The target is a DUF2508 domain-containing protein from Bacillaceae, and the sequence used may represent one domain of it. The site spans a helical surface, where aromatic side chains lie among charged ones, and an adjoining loop.

Target sequence: MFFRKKQKLSAAYDEKLIVLLDRSQKEWFQHRELLRLSFEQNDELEAQTKAAQAKYFFLFREAKKRKIRIKE

Starting antibody Fv: VH: QVQLVQSGAEVKKPGASVKVSCKASGYTFTDYDIHWVRQAPGQGLEWMGTIHLLLDLTNYAQKFQGRVSMTRDTSTSTVYMELSSLRYEDTAVYYCARLEDFYMLAARGGGIYGLDYWGQGTLVTVSS VL: QSVLTQPASVSGSPGQSITISCTGTSSDVGLLNFLSWYQQHPGKAPKLMIYEVSRRPSGVSSRFSGSKSGNTASLTISGLQAEDEADYYCFSYAKFLRYVFGGGTKLTVL

A model of the two together, with the target as the first chain:
């Protein structure tokens, strides 16, 4: 009972972390493309790109720290 | 010079397993993920899964879930793909290819996000 | 089932420009932003021709170019040559750390 309940909670957290990692990858890449397509220097877009990058790095480190696994 | 060198051709019977190796050289092994891609005779390319070396994570295409296992030996810069419960339909050429880890792409602010180097391919034939 | 749809074949004459399409679904947000194109001659490993929709790696002829509009990426080959006769695949990140190839397009040079 306890081990099954612990595994279920850990699996649910790992699944949510994968979803967040997926979103942050797409967000970072979207902002990077917008920045690359910009003809002029855009400080707000640069700040948004750096924020998206920092979010991805945080989620990546959490995923690595937790040694996440993708369930079948 | 970047190279991915795969193990040689294999002939297997239905129900057996096969383990294909892919030895990497000429680059920082953990900066790249290794993707496994297969191609049945006369067919297109089929993505099987990825071993993420920096994240230390494997992710498999749903079709192969439960039959495929990808592992690594960092000391020899080698990855392995093992496919079990082989069927005649598993007859194919199996490729390894590298893709820059997304964390490394983001950290550098760019790079080549594409399968830029491929192994030579390993023919696995499943026959009686 | 592939989430990237390519025509089964295209053909052109030497010197012409041809375009190969790769269409994704809207459910794969960011899919086309990670898209790459591969050329494969018979009996050989695929070769990266275009990455990140429109970027060309070193050593690939400028006759090859990529673009996208909406959910469709395009590979354009200008000045078609006999050696361009090959199979062409698009490849992209889909979601949840999974990837997908298009079904492939056979290019015939007449």
């Amino acid at each position: 009972m306890f081990f099954r309940k612990k595994q279920k909670l850990s699996a649910a957290y790992d699944e949510k972390l994968i979803v967040l990692l997926d979103r942050s990858q797409k967000e970072w890449f979207q902002h990077r493309e917008l920045l690359r397509l910009s003809f002029e220097q855009n400080d707000e877009l640069e700040a948004q790109t750096k924020a998206a990058q920092a979010k991805y790095f945080f989620l990546f480190r959490e995923a690595k720290k937790r040694k996440i696994r993708i369930k079948e | 010079q970047v190279q991915l060198v795969q193990s040689g051709a294999e002939v297997k019977k239905p129900g057996a397993s096969v383990k294909v190796s892919c030895k990497a050289s000429g680059y920082t092994f953990t900066d790249y993920d290794i993707h496994w891609v297969r191609q049945a005779p006369g067919q297109g390319l089929e993505w099987m899964g990825t071993i993420h070396l920096l994240l230390d994570l494997t992710n498999y295409a749903q079709k192969f879930q439960g039959r495929v296992s990808m592992t690594r030996d960092t000391s020899t810069s080698t990855v392995y793909m093992e496919l079990s419960s082989l069927r005649y339909e598993d007859t194919a050429v199996y490729y390894c290819a590298r893709l820059e880890d997304f964390y490394m792409l983001a950290a550098r602010g760019g790079g080549i996000y594409g399968l830029d180097y491929w192994g030579q391919g390993t023919l696995v034939t499943v026959s009686s | 089932q592939s989430v990237l749809t390519q025509p089964a074949s295209v053909s052109g004459s030497p010197g012409q420009s041809i375009t190969i399409s790769c269409t994704g679904t809207s459910s794969d947000v960011g899919l086309l932003n990670f898209l790459s194109w591969y050329q494969q001659h018979p009996g050989k490993a695929p070769k990266l021709m275009i990455y990140e929709v429109s970027r060309r790696p070193s050593g690939v002829s400028s006759r090859f170019s990529g673009s996208k509009s909406g959910n469709t990426a395009s590979l354009t080959i200008s000045g078609l040559q006999a050696e361009d006769e090959a199979d062409y695949y698009c490849f992209s990140y889909a979601k949840f750390l999974r990837y997908v190839f298009g079904g492939g397009t056979k290019l015939t040079v007449l």

Numbering is sequential along each chain, not by an antibody scheme. Binder residues are prefixed VH or VL, and all others are the target's. Initially, CDR-H3 covers Trp28, Phe29, Tyr56 and Phe57, CDR-H2 reaches from Phe60 to Ile70, and the VL loops run from Ile18 to Arg36.

All structures and binding outcomes here are computed predictions, not measurements. Each trial is compared with the parent, the best design so far, which changes only where stated.

## Trial 1

VH Ala106→Ser + VH Gly109→Asp is strongly disfavored by the calculation. In the parent, VH Ala106 rests against Trp28 and Phe57 and makes a backbone hydrogen bond to Gln53, while VH Gly109 grazes Arg32. The variant cannot be placed reliably. Added polarity or bulk may disturb CDR-H3, but the two mutations are not separated.

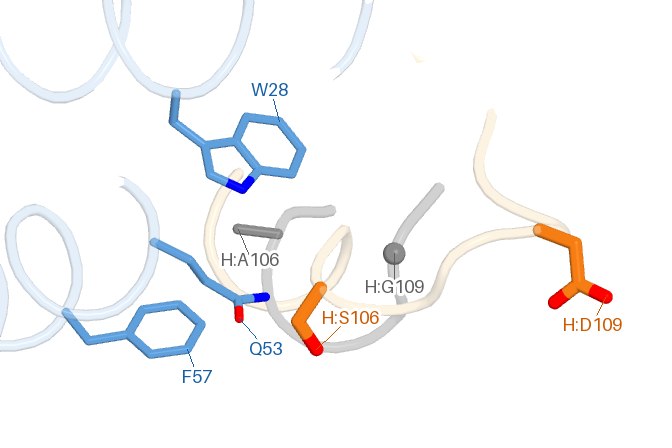
VH Ala106→Ser + VH Gly109→Asp near Trp28, Gln53 and Phe57, overlaid on the parent's pose, with old side chains gray, new ones orange and target residues blue. These views use one predicted model apiece and draw its polar contacts as dashes; the text counts only contacts that most of the models share.

## Trial 2

The calculation strongly disfavors VH Asn59→Gln + VL Phe34→Asp. The original residues contact Ile70 and Phe29, respectively, and no dependable pose emerges without them. Replacing an aromatic partner of Phe29 with a carboxylate is a plausible cost, although the glutamine may also contribute.

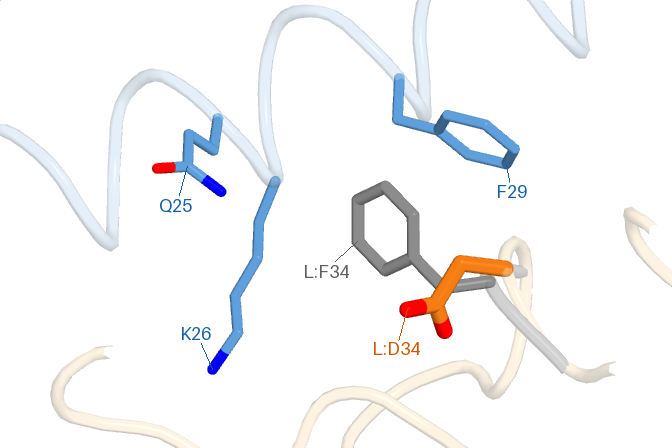
VL Phe34→Asp near Gln25, Lys26 and Phe29, overlaid on the parent's pose.

## Trial 3

VH Phe102→Tyr + VH Gly109→Ser is disfavored. The parent's VH Phe102 nestles among Gln25, Trp28, Phe29 and Tyr56, where an extra hydroxyl might be hard to accommodate. Serine also restricts the backbone near Arg32. With the variant's pose uncertain, neither explanation can be confirmed.

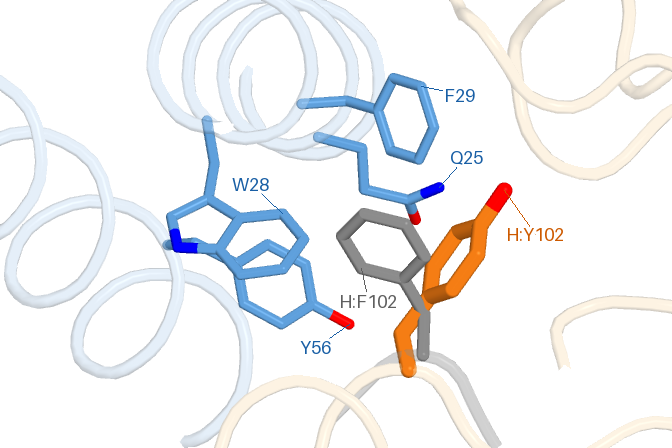
VH Phe102→Tyr beside Gln25, Trp28, Phe29 and Tyr56, overlaid on the parent's pose.

## Trial 4

VH Phe102→Tyr + VH Ala106→Thr is heavily disfavored and yields no reliable pose. Both positions face Trp28 in the parent, and both mutations add bulk and a hydroxyl. This aromatic patch may tolerate such additions poorly, though neither is tested alone.

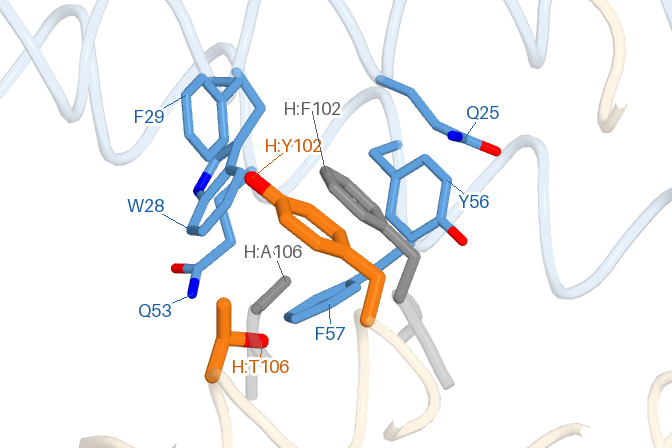
VH Phe102→Tyr + VH Ala106→Thr near Trp28, Phe29, Tyr56 and Phe57, overlaid on the parent's pose.

## Trial 5

VL Lys95→Gly is strongly favored by the calculation and becomes the parent. The CDR-L3 lysine only brushes Asp22 and Lys26, and the glycine is similarly peripheral. The pose shifts, however: VH His52 gains Phe60 and VH Leu57 trades Arg69 for Asp14, while CDR-H2 loses backbone hydrogen bonds to Lys64 and Arg69. Removing a positive charge near Lys26, or freeing the loop backbone, may allow a better overall fit.

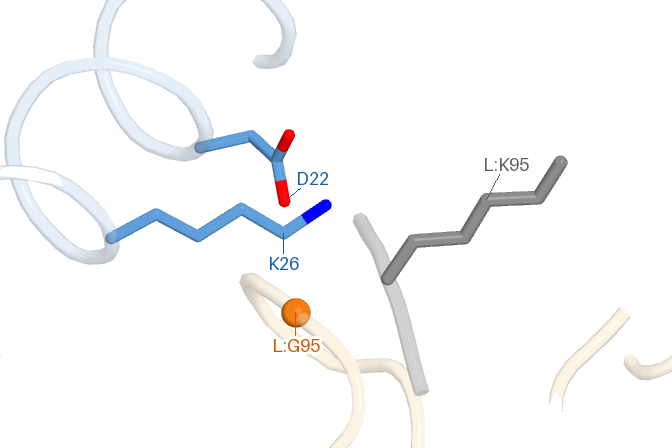
VL Lys95→Gly beside Asp22 and Lys26.

## Trial 6

For VH Leu55→Trp + VH Phe102→Leu, the calculation is strongly unfavorable. VH Leu55 lies against Phe60, Ala63 and Lys64 in the parent, and VH Phe102 against Gln25 and Phe29. The variant has no well-defined placement. Crowding by tryptophan, loss of the phenyl ring, or both could be responsible.

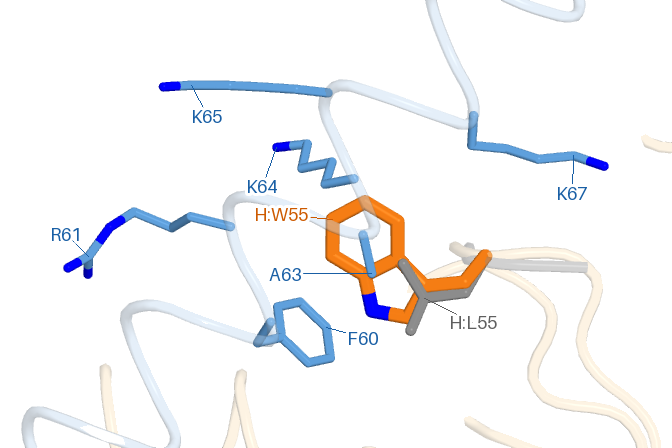
VH Leu55→Trp near Phe60, Ala63 and Lys64, overlaid on the parent's pose.

## Trial 7

The calculation favors VH Leu54→Lys + VL Tyr93→His, and both are carried forward. The lysine retains contact with Phe60 but not Lys64. The smaller histidine keeps the hydrogen bond to Gln25 and gives up Lys26 and Phe29. In the shifted pose, VH Asp56 regains its backbone hydrogen bond to Arg69, and VH Leu57 meets Ile68 and Arg69. A better hold on the target loop may explain the gain, which cannot be assigned to either mutation.

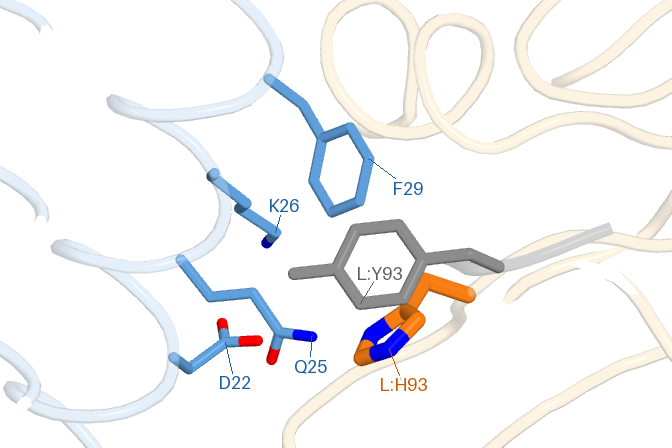
VL Tyr93→His near Asp22, Gln25, Lys26 and Phe29.

## Trial 8

VH Asp33→Thr is neither favored nor disfavored. Neither side chain makes a persistent target contact from this CDR-H1 position. Elsewhere, VH Tyr103 gains Tyr56 while contacts with Glu33, Phe60 and Ile70 lapse, with little net effect.

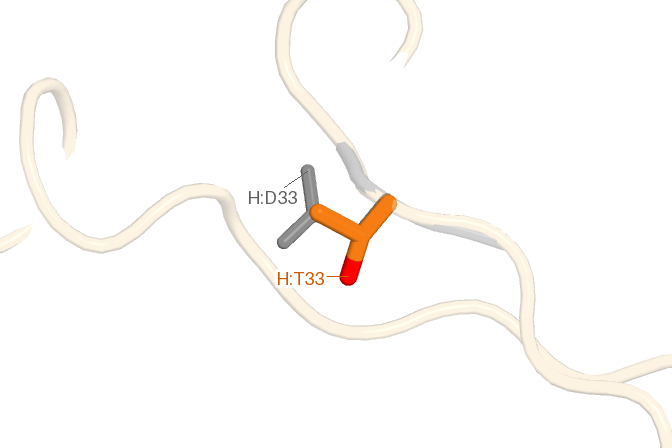
VH Asp33→Thr, with no target residue close enough to draw.

## Trial 9

VH Asp33→Thr + VL Leu31→Gly leaves the prediction essentially unchanged. The threonine again stays off the target. Glycine removes the leucine's contact with Lys26 and only skims Gln30. Given trial 8, that CDR-L1 contact appears dispensable.

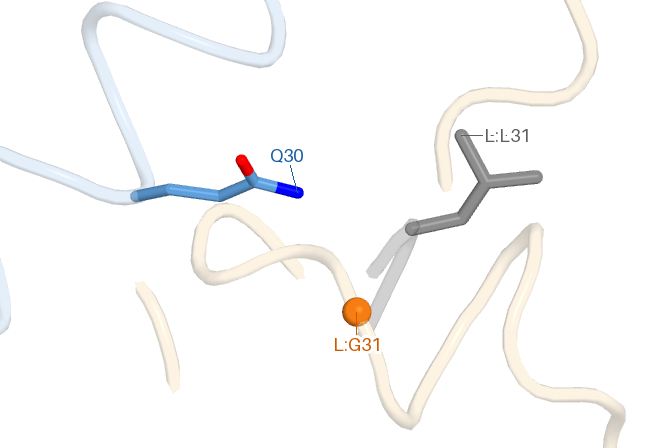
VL Leu31→Gly near Gln30, with the parent overlaid on the new pose.

## Trial 10

VL Arg55→Ser + VL Gly95→Asn is strongly disfavored. Serine removes a like charge near Arg32, which might be expected to help, yet the variant has no trustworthy pose. Restoring a side chain at VL position 95, beside Asp22, may undo the benefit of trial 5, but the serine could also be at fault.

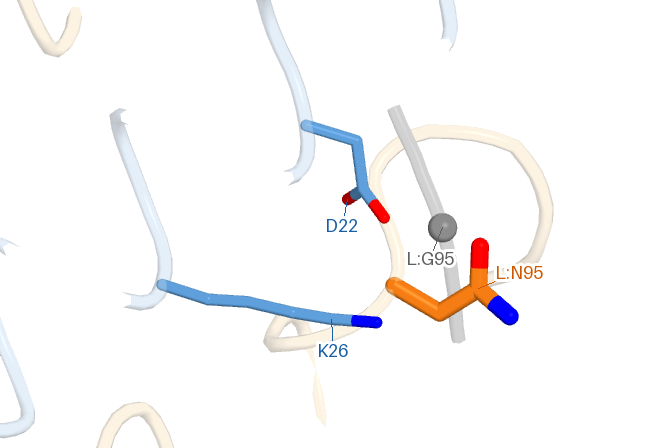
VL Gly95→Asn near Asp22 and Lys26, overlaid on the parent's pose.

## Trial 11

The calculation weighs heavily against VL Asn33→Asp. Like the asparagine, the aspartate touches Phe29 and Glu33, and it adds a salt bridge to Arg32. However, VH Gly109 loses its backbone hydrogen bond to Arg32, and both VH Leu105 and VL Glu52 lose Phe29. The new charge, itself close to Glu33, seems to disrupt more than it adds.

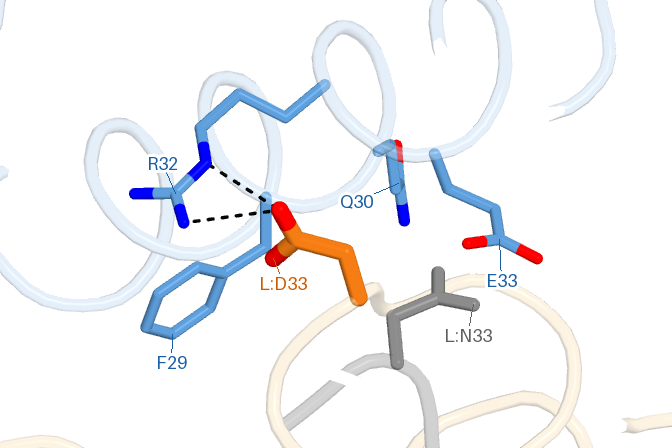
VL Asn33→Asp among Phe29, Gln30, Arg32 and Glu33.

## Trial 12

VL Leu31→Gly + VL Leu35→Gly is favored and becomes the parent. VL position 31 now only grazes Lys26, and VL position 35 has no lasting target contact before or after. VL His93 gains Lys26 and loses its hydrogen bond to Gln25. These contacts do not readily explain the gain. Trial 9 hints that the second glycine matters, perhaps by reshaping CDR-L1, but it is never tested alone.

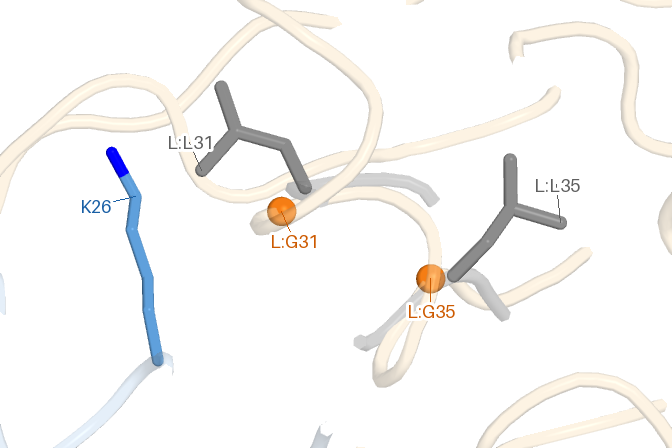
VL Leu31→Gly + VL Leu35→Gly, with Lys26 shown.

## Trial 13

The pair VH Tyr103→Val + VL His93→Asp is disfavored. Valine keeps Phe57 and Phe60 and adds Tyr56, but offers no aromatic ring. Aspartate forms a salt bridge with Lys26, yet replaces the histidine's hydrogen bond to Asp22 with a close approach of like charges. Either change could account for the loss.

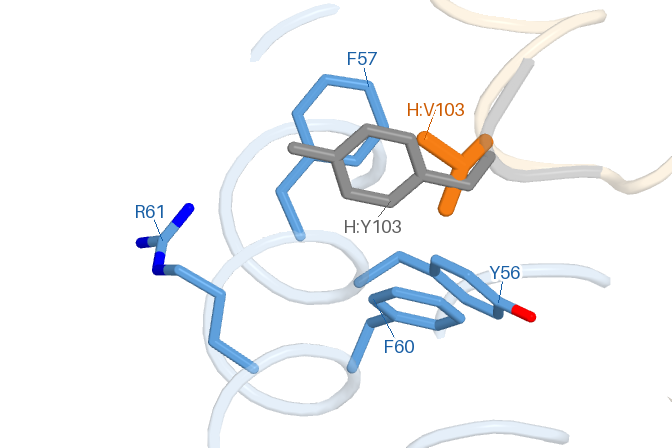
VH Tyr103→Val beside Tyr56, Phe57 and Phe60.

## Trial 14

The calculation disfavors VL Val53→Tyr. The CDR-L2 valine lightly touches Glu33, whereas tyrosine finds no stable partner. VH Leu105 loses Trp28, VL Asn33 loses Phe29 and VL Phe34 loses Lys26, suggesting that the larger ring unsettles neighboring loops.

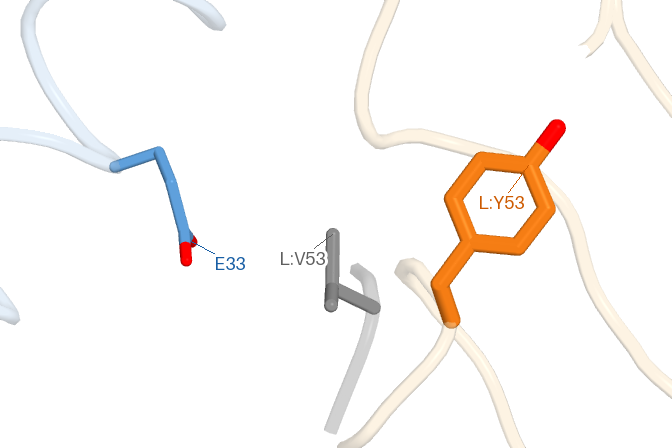
VL Val53→Tyr near Glu33.

## Trial 15

The calculation is indifferent to VH Asp56→Asn. Asparagine preserves the backbone hydrogen bond to Arg69 but cannot form the salt bridge. That charge pair therefore appears to add little predicted binding strength.

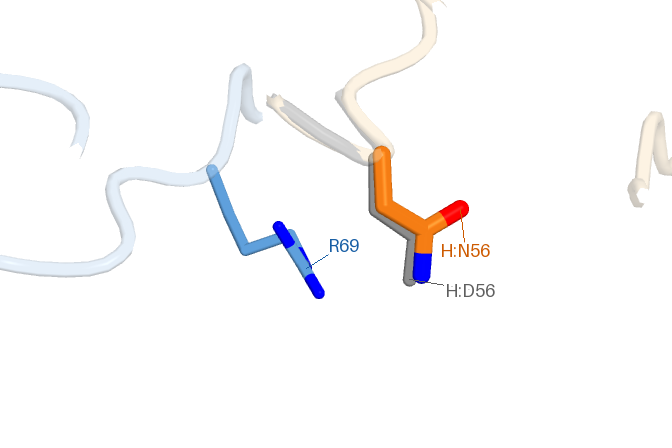
VH Asp56→Asn beside Arg69.

## Trial 16

VH Phe102→Pro + VL Asn33→Asp is strongly disfavored. Proline retains Trp28, Phe29 and Tyr56 but loses Gln25. The aspartate contacts Phe29 and Gln30, and the hydrogen bond from VH Gly109 to Arg32 again disappears. Since the aspartate alone is costly in trial 11, the proline's share is unclear.

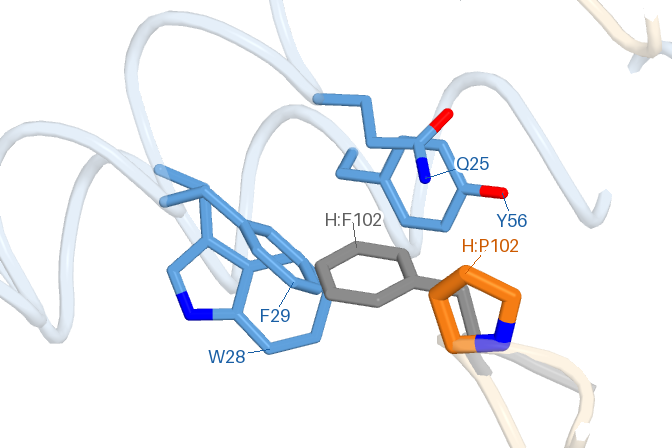
VH Phe102→Pro among Gln25, Trp28, Phe29 and Tyr56.

## Trial 17

VL Gly30→Tyr + VL Phe96→Val is disfavored by the calculation. Tyrosine contacts Lys26 and Gln30, where glycine merely brushes Lys26. Valine keeps Ile18 and Asp22 and reaches Ile70, but loses Leu21, Tyr56 and the backbone hydrogen bond to Asp22. Underfilling this hydrophobic patch is a likely cost, though the tyrosine may contribute.

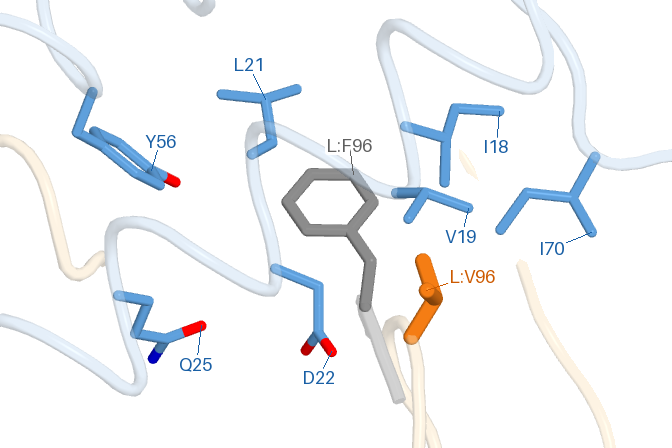
VL Phe96→Val near Ile18, Leu21, Asp22, Tyr56 and Ile70.

## Trial 18

The calculation strongly disfavors VH Ala106→Tyr. The ring keeps Trp28 and Phe57 and hydrogen-bonds to Arg32, but loses Gln53. Three neighbors give up interactions: VH Leu105 with Trp28, VH Gly109 with Arg32 and VH Tyr113 with Gln25. The extra bulk probably displaces CDR-H3, consistent with the serine and threonine variants of trials 1 and 4.

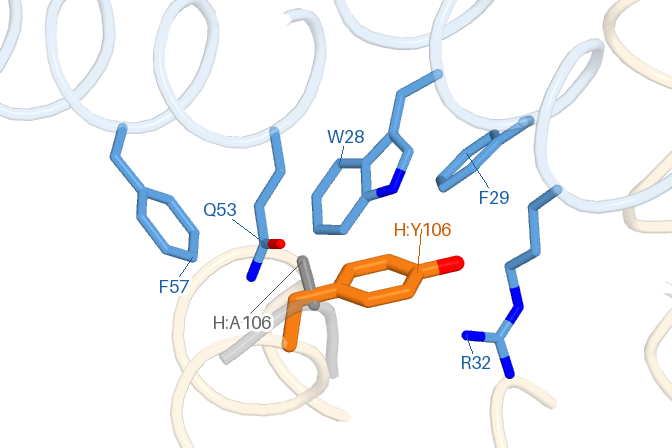
VH Ala106→Tyr near Trp28, Arg32, Gln53 and Phe57.

## The resulting design

The best design is that of trial 12, which carries VH Leu54→Lys + VL Leu31→Gly + VL Leu35→Gly + VL Tyr93→His + VL Lys95→Gly. The calculation strongly favors it over the start and models its interface with confidence.

Final sequence: VH: QVQLVQSGAEVKKPGASVKVSCKASGYTFTDYDIHWVRQAPGQGLEWMGTIHLKLDLTNYAQKFQGRVSMTRDTSTSTVYMELSSLRYEDTAVYYCARLEDFYMLAARGGGIYGLDYWGQGTLVTVSS VL: QSVLTQPASVSGSPGQSITISCTGTSSDVGGLNFGSWYQQHPGKAPKLMIYEVSRRPSGVSSRFSGSKSGNTASLTISGLQAEDEADYYCFSHAGFLRYVFGGGTKLTVL

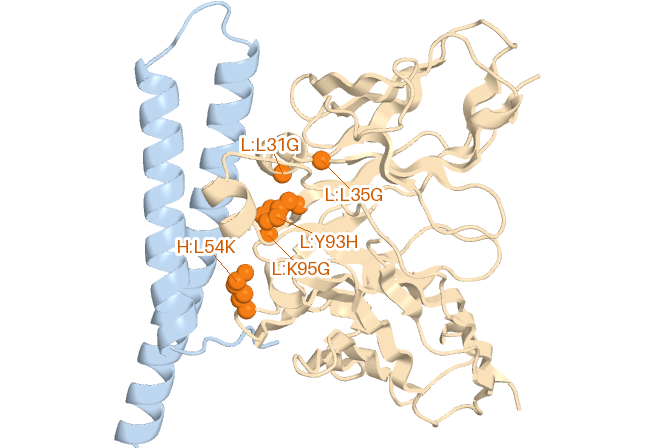
The final complex, with the target pale blue, the binder pale orange and side chains that differ from the start as orange spheres.

The predictions favor close hydrophobic coverage of the target's aromatic residues. VH Phe102 and VH Leu105 cover Trp28 and Phe29, VL Phe34 also meets Phe29, VH Tyr103 covers Phe57 and Phe60, and VL Phe96 spans Ile18, Leu21 and Tyr56. Every variant replacing one of these binder rings is disfavored, although always alongside a second mutation. The leucines of CDR-H2 extend the interface to Lys64 and Ile68–Ile70.

Small residues are preferred nearby: alanine at VH 106, glycine at VH 109 for its backbone hydrogen bond to Arg32, and glycines at VL 95 and, as a pair, VL 31 and 35. Neutral polar side chains suit VL 33 and appear to suit VL 93, whereas VH 56 accepts either aspartate or asparagine.

The predictions argue against tyrosine at VH 106 or VL 53, and against acidic residues close to Glu33 or Asp22, even when they gain a salt bridge. New contacts tend to be disfavored when they come at the expense of existing ones around Trp28, Phe29 and Arg32.